The target is a PemK/MazF family toxin from a type II toxin-antitoxin system of Belliella aquatica. The site comprises the strand running into a short helical turn, some neighbouring loops and the largely nonpolar face of the C-terminal helix.

Target sequence: MGKKCEFKFKTVLVSFPFEDFKSHKVRPALCLTEPIGDHEHIVLAFISSKVPDFLDESDLLVDIDADLGETTGLIKNSVIRFHKIISIPKSLIKRQLGYIHGRNQNYIHEKKKKNCLAFSIYNALN

The starting design, a 71-residue minibinder, is the first reference: QFYMMIPLFEAKSPEEIAEVFRKILRVLEEERKKNDSPEINAAIQHVKDHLKEALNGKMPKYFELKLPPQN

Predicted complex (target, then binder):
């Protein structure tokens, strides 16, 4: 049986439980990991439809008309923000929007490398 | 320049939150051995300050940490 990814590389809607978010507001995000630890946390990068004129080095543009955006289920041009990541319980993921196709996953790996210390911390916490 | 957010809302006591901060400190102190920088020292101090607050009973729902670049 080959390795299966239930979450990693999927674009999802996440319900954020802090006072800064209403109970029915969800945000799109990219799953960067499978569930980690006994609490089954998933590391996410948030996705924003507010595309800046000049991208940060840690941003990945998702053009919905281009190859990268084709499978994501996003309806607006967006940026995946790799300099702002979060770990959450998988139960806060509401539904899948789409995914990043295997031919495009190297873009994700390259962005993750620039923040490897964050992943070391998340791994240590779980 | 790089930020991570760590959820703390599942913690049931200040002691559990303090243990989260101790784990973070261990990773940051190991990183400082490899790449000493003002940024790693600021991150370590930021976590130490929050550890002190947790030991005094504070229970924040999340923690943001600014991290040094990884080049």
């Amino acid at each position: 049986m080959g390795k299966k990814c239930e979450f990693k590389f999927k674009t999802v809607l996440v319900s954020f439980p802090f006072e800064d978010f209403k109970s029915h507001k969800v945000r799109p995000a990219l799953c960067l990991t499978e569930p980690i630890g006994d609490h089954e946390h998933i590391v996410l990068a948030f996705i924003s439809s507010k595309v800046p004129d000049f991208l940060d080095e840690s941003d990945l543009l998702v053009d919905i008309d281009a190859d990268l955006g084709e499978t994501t289920g996003l309806i607006k041009n967006s940026v995946i923000r790799f300099h702002k990541i979060i770990s959450i319980p998988k139960s806060l993921i509401k539904r899948q929007l789409g995914y990043i196709h295997g031919r495009n996953q190297n873009y994700i790996h390259e962005k993750k490398k620039k923040n490897c210390l964050a992943f070391s911390i998340y791994n240590a916490l779980n | 320049q790089f930020y991570m957010m760590i959820p703390l809302f599942e913690a049931k006591s200040p002691e559990e939150i303090a243990e989260v901060f101790r784990k973070i400190l261990r990773v940051l102190e190991e990183e400082r051995k490899k790449n000493d920088s003002p940024e790693i020292n600021a991150a370590i101090q930021h976590v130490k300050d929050h550890l002190k607050e947790a030991l005094n009973g504070k229970m924040p729902k999340y923690f943001e940490l600014k991290l040094p670049p990884q080049n």

All structures and outcomes are computed, not measured, and each effect comes from comparing predicted interfaces.

The first candidate changes phenylalanine 9 to methionine and glutamine 70 to leucine, both in binder loops. Phe9 rests on target Pro17, Phe18 and Pro89, and Gln70 lies along target Lys114 to Leu117. In the prediction, the pair looks like a step backward. Met9 finds no stable partner, and Leu70 keeps only Cys116 and Leu117. Losing either the ring or the polar amide could be responsible.

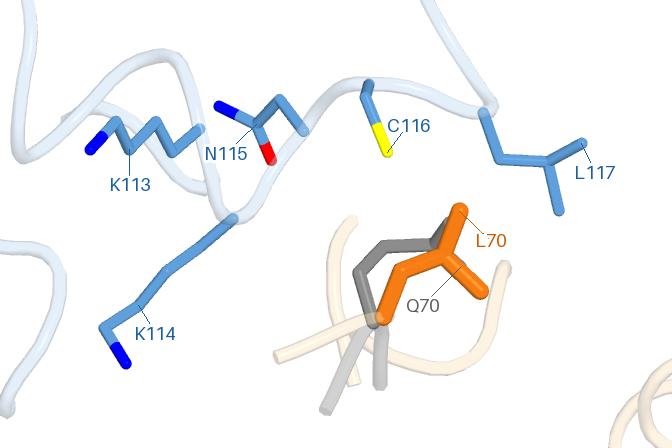
Glutamine 70 to leucine beside target Lys113 to Leu117, with the old side chain gray, the new one orange and target residues blue. Throughout, dashed lines are the polar contacts of just the one model drawn; only those that persist from model to model count as bonds in the text.

The next candidate combines isoleucine 24 to leucine, in the binder's first helix, with lysine 61 to methionine, in a loop. Ile24 contacts target Ile121 and Leu125, while Lys61 only grazes target Phe18 and Glu19. Grafting both onto the reference improves its predicted grip. Leu24 retains just Ile121, but Met61 spreads over target Pro17, Phe18, Glu19 and Phe21, and binder Phe9 now reaches target Leu92. An uncharged, flexible chain plausibly suits this aromatic loop, although neither substitution is tested alone. Both are carried forward in the new reference.

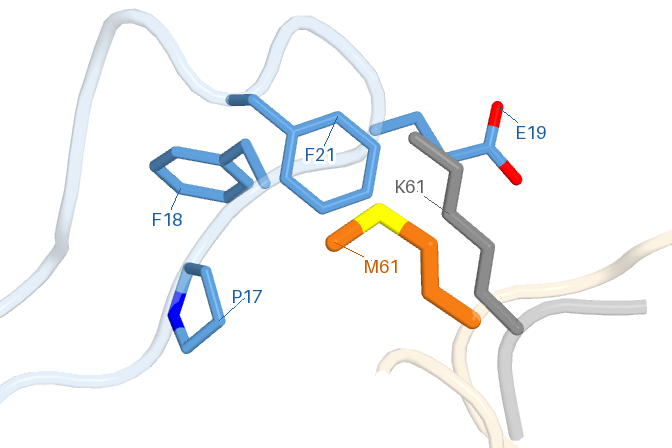
Lysine 61 to methionine, with target Pro17, Phe18, Glu19 and Phe21.

Phenylalanine 9 to tryptophan is then paired with leucine 28 to tryptophan. Phe9 now sits among target Pro17, Phe21, Pro89 and Leu92, and Leu28, in the first helix, brushes target Ile121. Introducing the two tryptophans sharply decreases predicted affinity. Trp9 trades Phe21 and Pro89 for Phe16, Ile86 and Ile88, and Trp28 covers Leu117 and Ile121. Binder Tyr3 loses its backbone hydrogen bond to target Ile85, suggesting that the added bulk disturbs the pairing of binder and target strands.

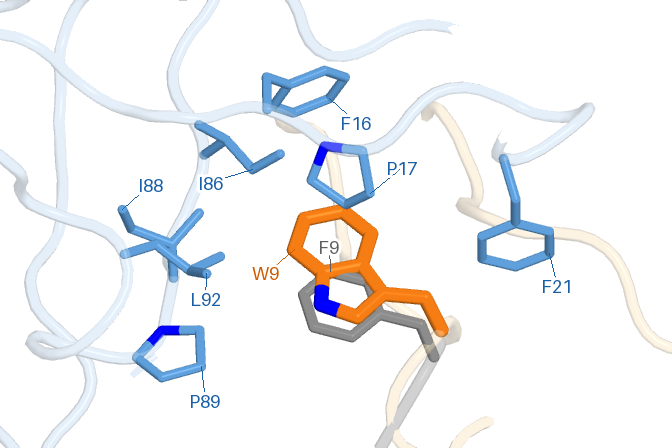
Phenylalanine 9 to tryptophan, with target Phe16, Pro17, Phe21, Ile86, Ile88, Pro89 and Leu92.

Another candidate carries leucine 28 to isoleucine and asparagine 71 to aspartate. Leu28 is at the margin of target Ile121, and the terminal Asn71 has no lasting contact. Predicted binding is essentially preserved. The new residues are as peripheral as the old, which probably explains the tolerance, and the reference stands.

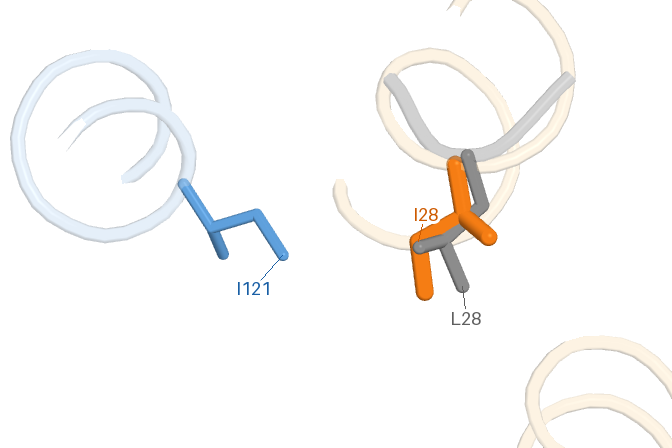
Leucine 28 to isoleucine, near target Ile121.

Leucine 24 to phenylalanine alters a helix residue that leans on target Ile121. The substitution seems, in the model, to diminish affinity. Phe24 touches both Ile121 and Leu125, and binder Met5 gains a backbone hydrogen bond to target Ser87, but binder Phe9 leaves target Leu92. The larger ring may shift the binder, though the contacts give no clear explanation.

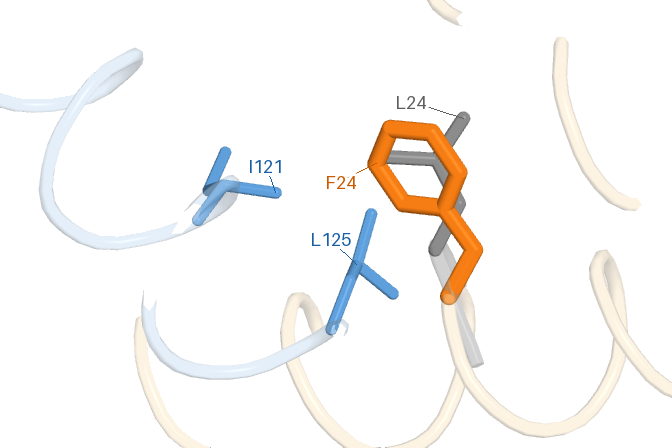
Leucine 24 to phenylalanine, with target Ile121 and Leu125.

Glutamate 10 to phenylalanine comes with glutamine 70 to lysine. Glu10, in a loop, hydrogen bonds to target His41 and touches Pro89, while Gln70 contacts target Lys114, Cys116 and Leu117. The modelled result is a large step backward. Phe10 lies against His41 and Pro89 without the hydrogen bond, and Lys70 holds only a backbone bond to Lys114. The lost polar partner for His41 and a positive charge beside target lysines are both plausible causes.

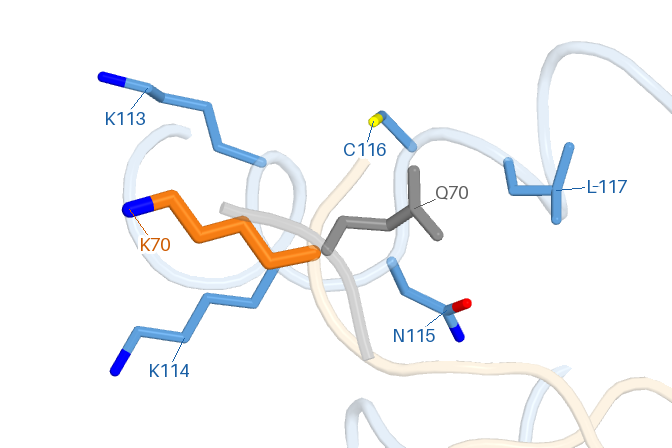
Glutamine 70 to lysine, with target Lys113 to Leu117.

The following candidate joins phenylalanine 9 to valine with proline 69 to tyrosine. Phe9 occupies the nonpolar patch around target Pro17 and Pro89, whereas Pro69, in the binder's tail, has no steady partner. Adding these to the reference greatly loosens its predicted grip. Tyr69 picks up target Lys114 and Asn115, but Val9 disengages and binder Glu10 leaves Pro89. Valine is probably too short for the patch, although removing the proline may also contribute.

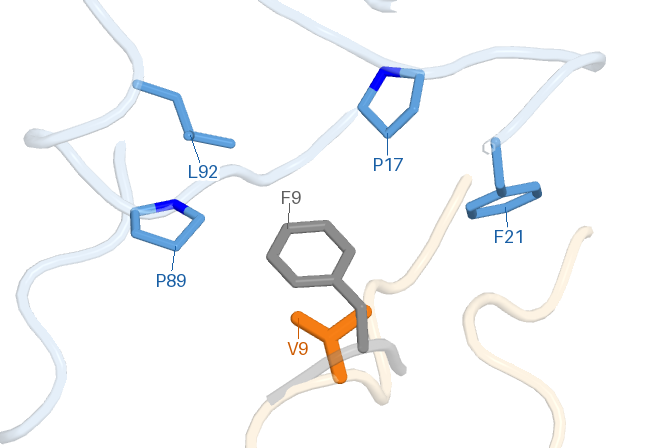
Phenylalanine 9 to valine, with target Pro17, Phe21, Pro89 and Leu92.

Glutamate 10 to glutamine removes the charge from the residue that meets target His41 and Pro89. Introducing it decreases predicted affinity. Gln10 still hydrogen bonds to His41 but no longer touches Pro89. Because the two side chains are nearly the same shape, the carboxylate itself probably matters, perhaps as a stronger partner for histidine.

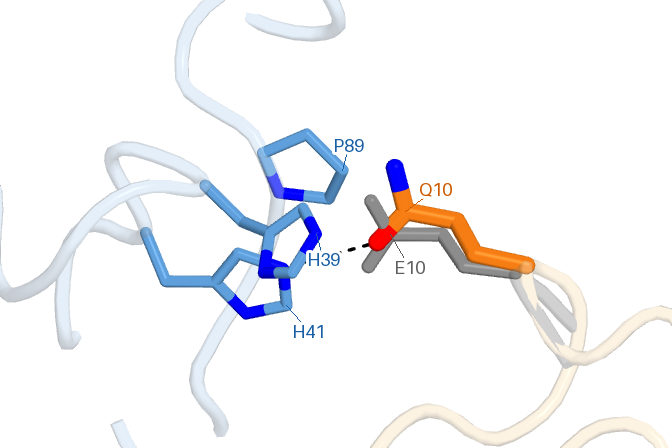
Glutamate 10 to glutamine, with target His39, His41 and Pro89.

Tyrosine 62 to arginine falls in the binder's second strand, where Tyr62 hydrogen bonds to the backbone of target Pro17 and lies against Pro17 and Ile86. Computed binding is greatly diminished. Arg62 touches only Phe18, while binder Met61 loses target Pro17 and binder Phe9 loses target Phe21. The tyrosine appears to brace this cluster in a way that a flexible, charged chain cannot.

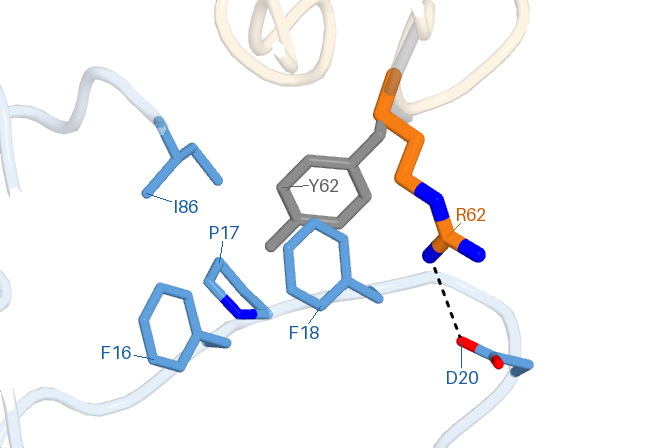
Tyrosine 62 to arginine, with target Phe16, Pro17, Phe18, Asp20 and Ile86.

Leucine 24 to lysine places a charge at the helix position facing target Ile121. It seems to diminish predicted affinity severely. Lys24 leaves Ile121 for Leu125, hydrogen bonding to its backbone. Binder Phe2 changes partners, and binder Met5 loses its hydrogen bond to target Tyr122. The charge likely fits poorly against this nonpolar helix face and displaces the binder.

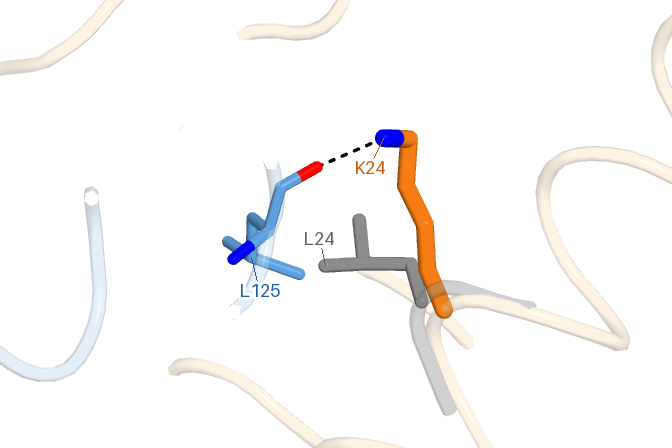
Leucine 24 to lysine near target Leu125, with the old binder laid onto the new pose.

Methionine 5 to glutamine lies in the binder's first strand. The Met5 side chain touches target Phe46 and Ile86, and its backbone hydrogen bonds to target Ile85 and Tyr122. The predicted effect is about neutral. Gln5 gives up Phe46 but keeps the rest, suggesting that the Phe46 contact is dispensable. The reference is unchanged.

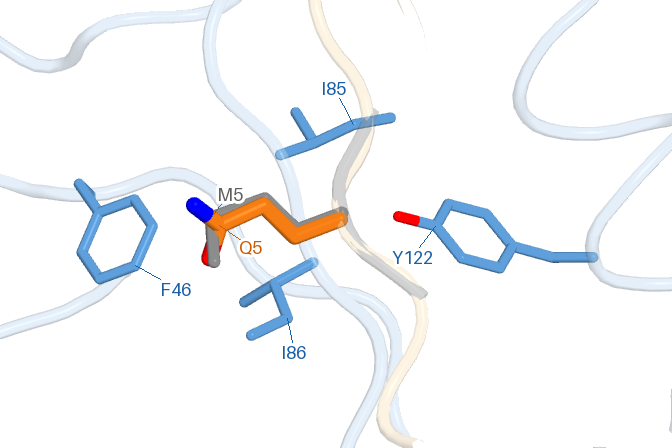
Methionine 5 to glutamine, with target Phe46, Ile85, Ile86 and Tyr122.

Phenylalanine 9 to tyrosine adds a hydroxyl to the ring that sits among target Pro17, Phe21, Pro89 and Leu92. Grafting it onto the reference greatly loosens the modelled grip. Tyr9 keeps only Phe21, the backbone bond between binder Tyr3 and target Ile85 disappears, and binder Glu10 and Met61 also lose contacts. The patch apparently cannot accommodate a longer ring with a polar tip.

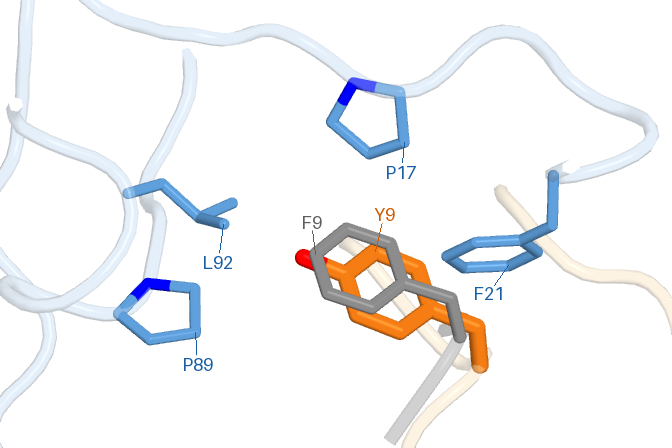
Phenylalanine 9 to tyrosine, with target Pro17, Phe21, Pro89 and Leu92.

Tyrosine 62 to serine shortens the residue that spans target Pro17 and Ile86 and bonds to the Pro17 backbone. Introducing it lowers predicted affinity, though less than arginine does. Ser62 contacts only Phe18, and binder Met61 slips off target Pro17 and Phe18. A hydroxyl seems insufficient without the ring that positions it and supplies the packing.

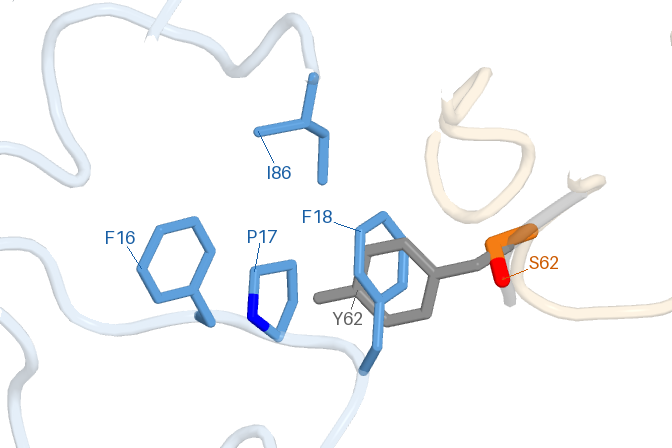
Tyrosine 62 to serine, with target Phe16, Pro17, Phe18 and Ile86.

Methionine 4 to phenylalanine and methionine 5 to arginine change adjacent residues of the first strand. Met4 nestles against target Ala118, Ile121 and Tyr122, and Met5 against target Phe46 and Ile86. Predicted binding is strongly diminished. Phe4 keeps Ala118 but exchanges Ile121 and Tyr122 for Ile85, and binder Leu67 and Pro68 lose contacts with the target helix. Arg5 retains the same contacts as the tolerated glutamine, which casts suspicion on the rigid Phe4, but a cost from the new charge cannot be excluded.

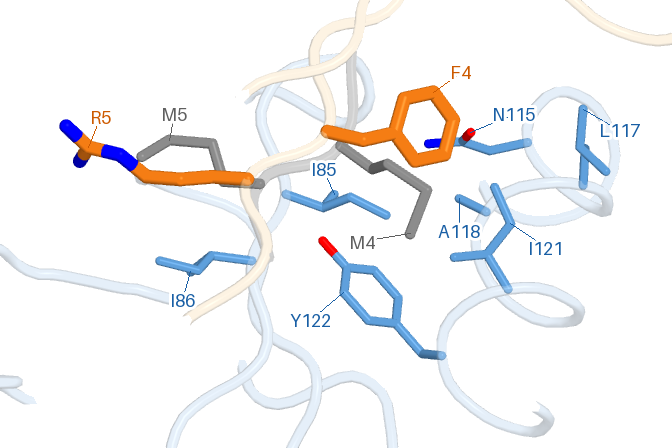
Methionine 4 to phenylalanine and methionine 5 to arginine, with target Ile85, Ile86, Ala118, Ile121 and Tyr122.

Methionine 5 to isoleucine again alters the strand residue that contacts target Phe46 and Ile86 and pairs with Ile85. In the model it seems to enhance affinity. Ile5 lies against Lys84 and Ile86, keeps the existing backbone bonds and adds another to Ser87. Binder Tyr3 gains contacts with target Lys84 and Asn115, and binder Glu64 forms a salt bridge with Lys84. Beta-branched residues favor extended backbones, so isoleucine may steady the strand pairing. This candidate becomes the reference.

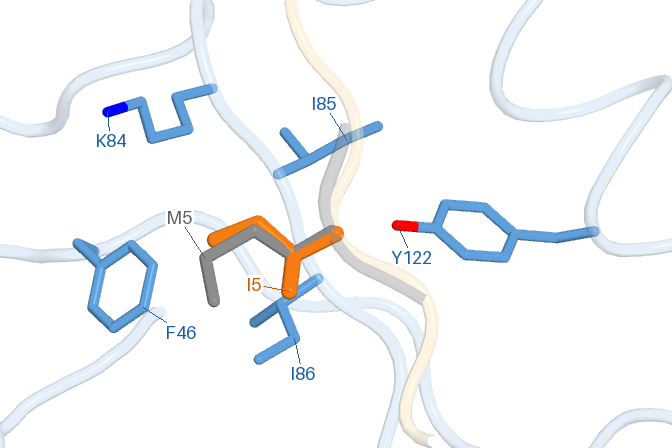
Methionine 5 to isoleucine, with target Phe46, Lys84, Ile85, Ile86 and Tyr122.

Phenylalanine 9 to tyrosine is now applied to this reference, in which Phe9 still contacts target Pro17, Phe21, Pro89 and Leu92. It again looks like a large step backward in the prediction. Tyr9 holds Pro17 and Phe21 but not Pro89 or Leu92, and binder Tyr3, Glu10 and Tyr62 each lose an interaction. The penalty in both backgrounds suggests that the hydroxyl itself fits poorly.

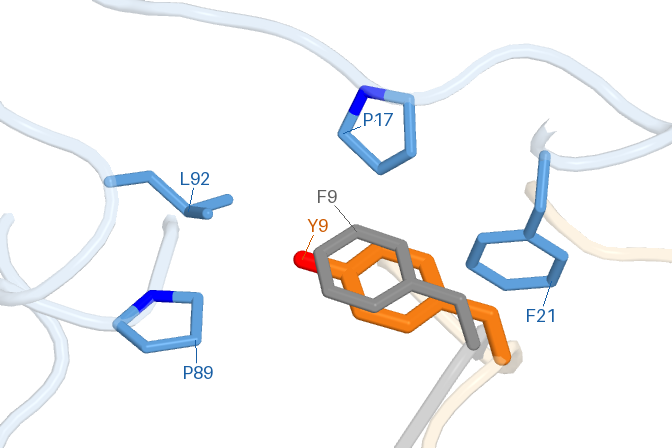
Phenylalanine 9 to tyrosine in the Ile5 background, with target Pro17, Phe21, Pro89 and Leu92.

The best design overall carries methionine 5 to isoleucine, isoleucine 24 to leucine and lysine 61 to methionine. It is predicted to bind far better than the starting design, and its interface is modelled with confidence.

Final sequence: QFYMIIPLFEAKSPEEIAEVFRKLLRVLEEERKKNDSPEINAAIQHVKDHLKEALNGKMPMYFELKLPPQN

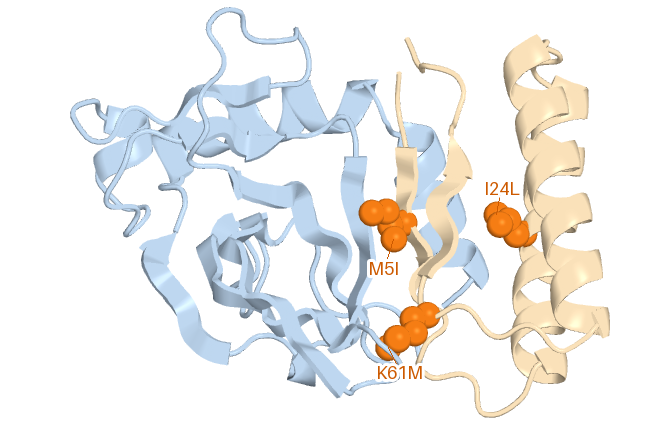
The whole final complex, with the target pale blue, the binder pale orange and side chains that differ from the start as orange spheres.

The predictions favor a binder whose first strand pairs, through Tyr3 and Ile5, with target His83 to Ser87. Beta-branched isoleucine does best at binder position 5, and methionine at position 4 fits against the target's C-terminal helix. Binder position 24 favors a medium aliphatic side chain facing target Ile121, with leucine preferred to phenylalanine or lysine.

Around target Pro17, Phe21 and Pro89, the predictions favor phenylalanine at binder position 9, tyrosine at 62 and, less certainly, methionine at 61. Glutamate at binder position 10 suits target His41. Every candidate that replaces Phe9, Glu10 or Tyr62 fares worse, so the changes to avoid are a hydroxyl on the ring at 9, neutralizing 10 and removing the ring at 62. Other sizes at 9, an aromatic at 4 and replacements of Gln70 are also suspect, though seen only in paired substitutions, while binder positions 28 and 71 appear to tolerate conservative changes.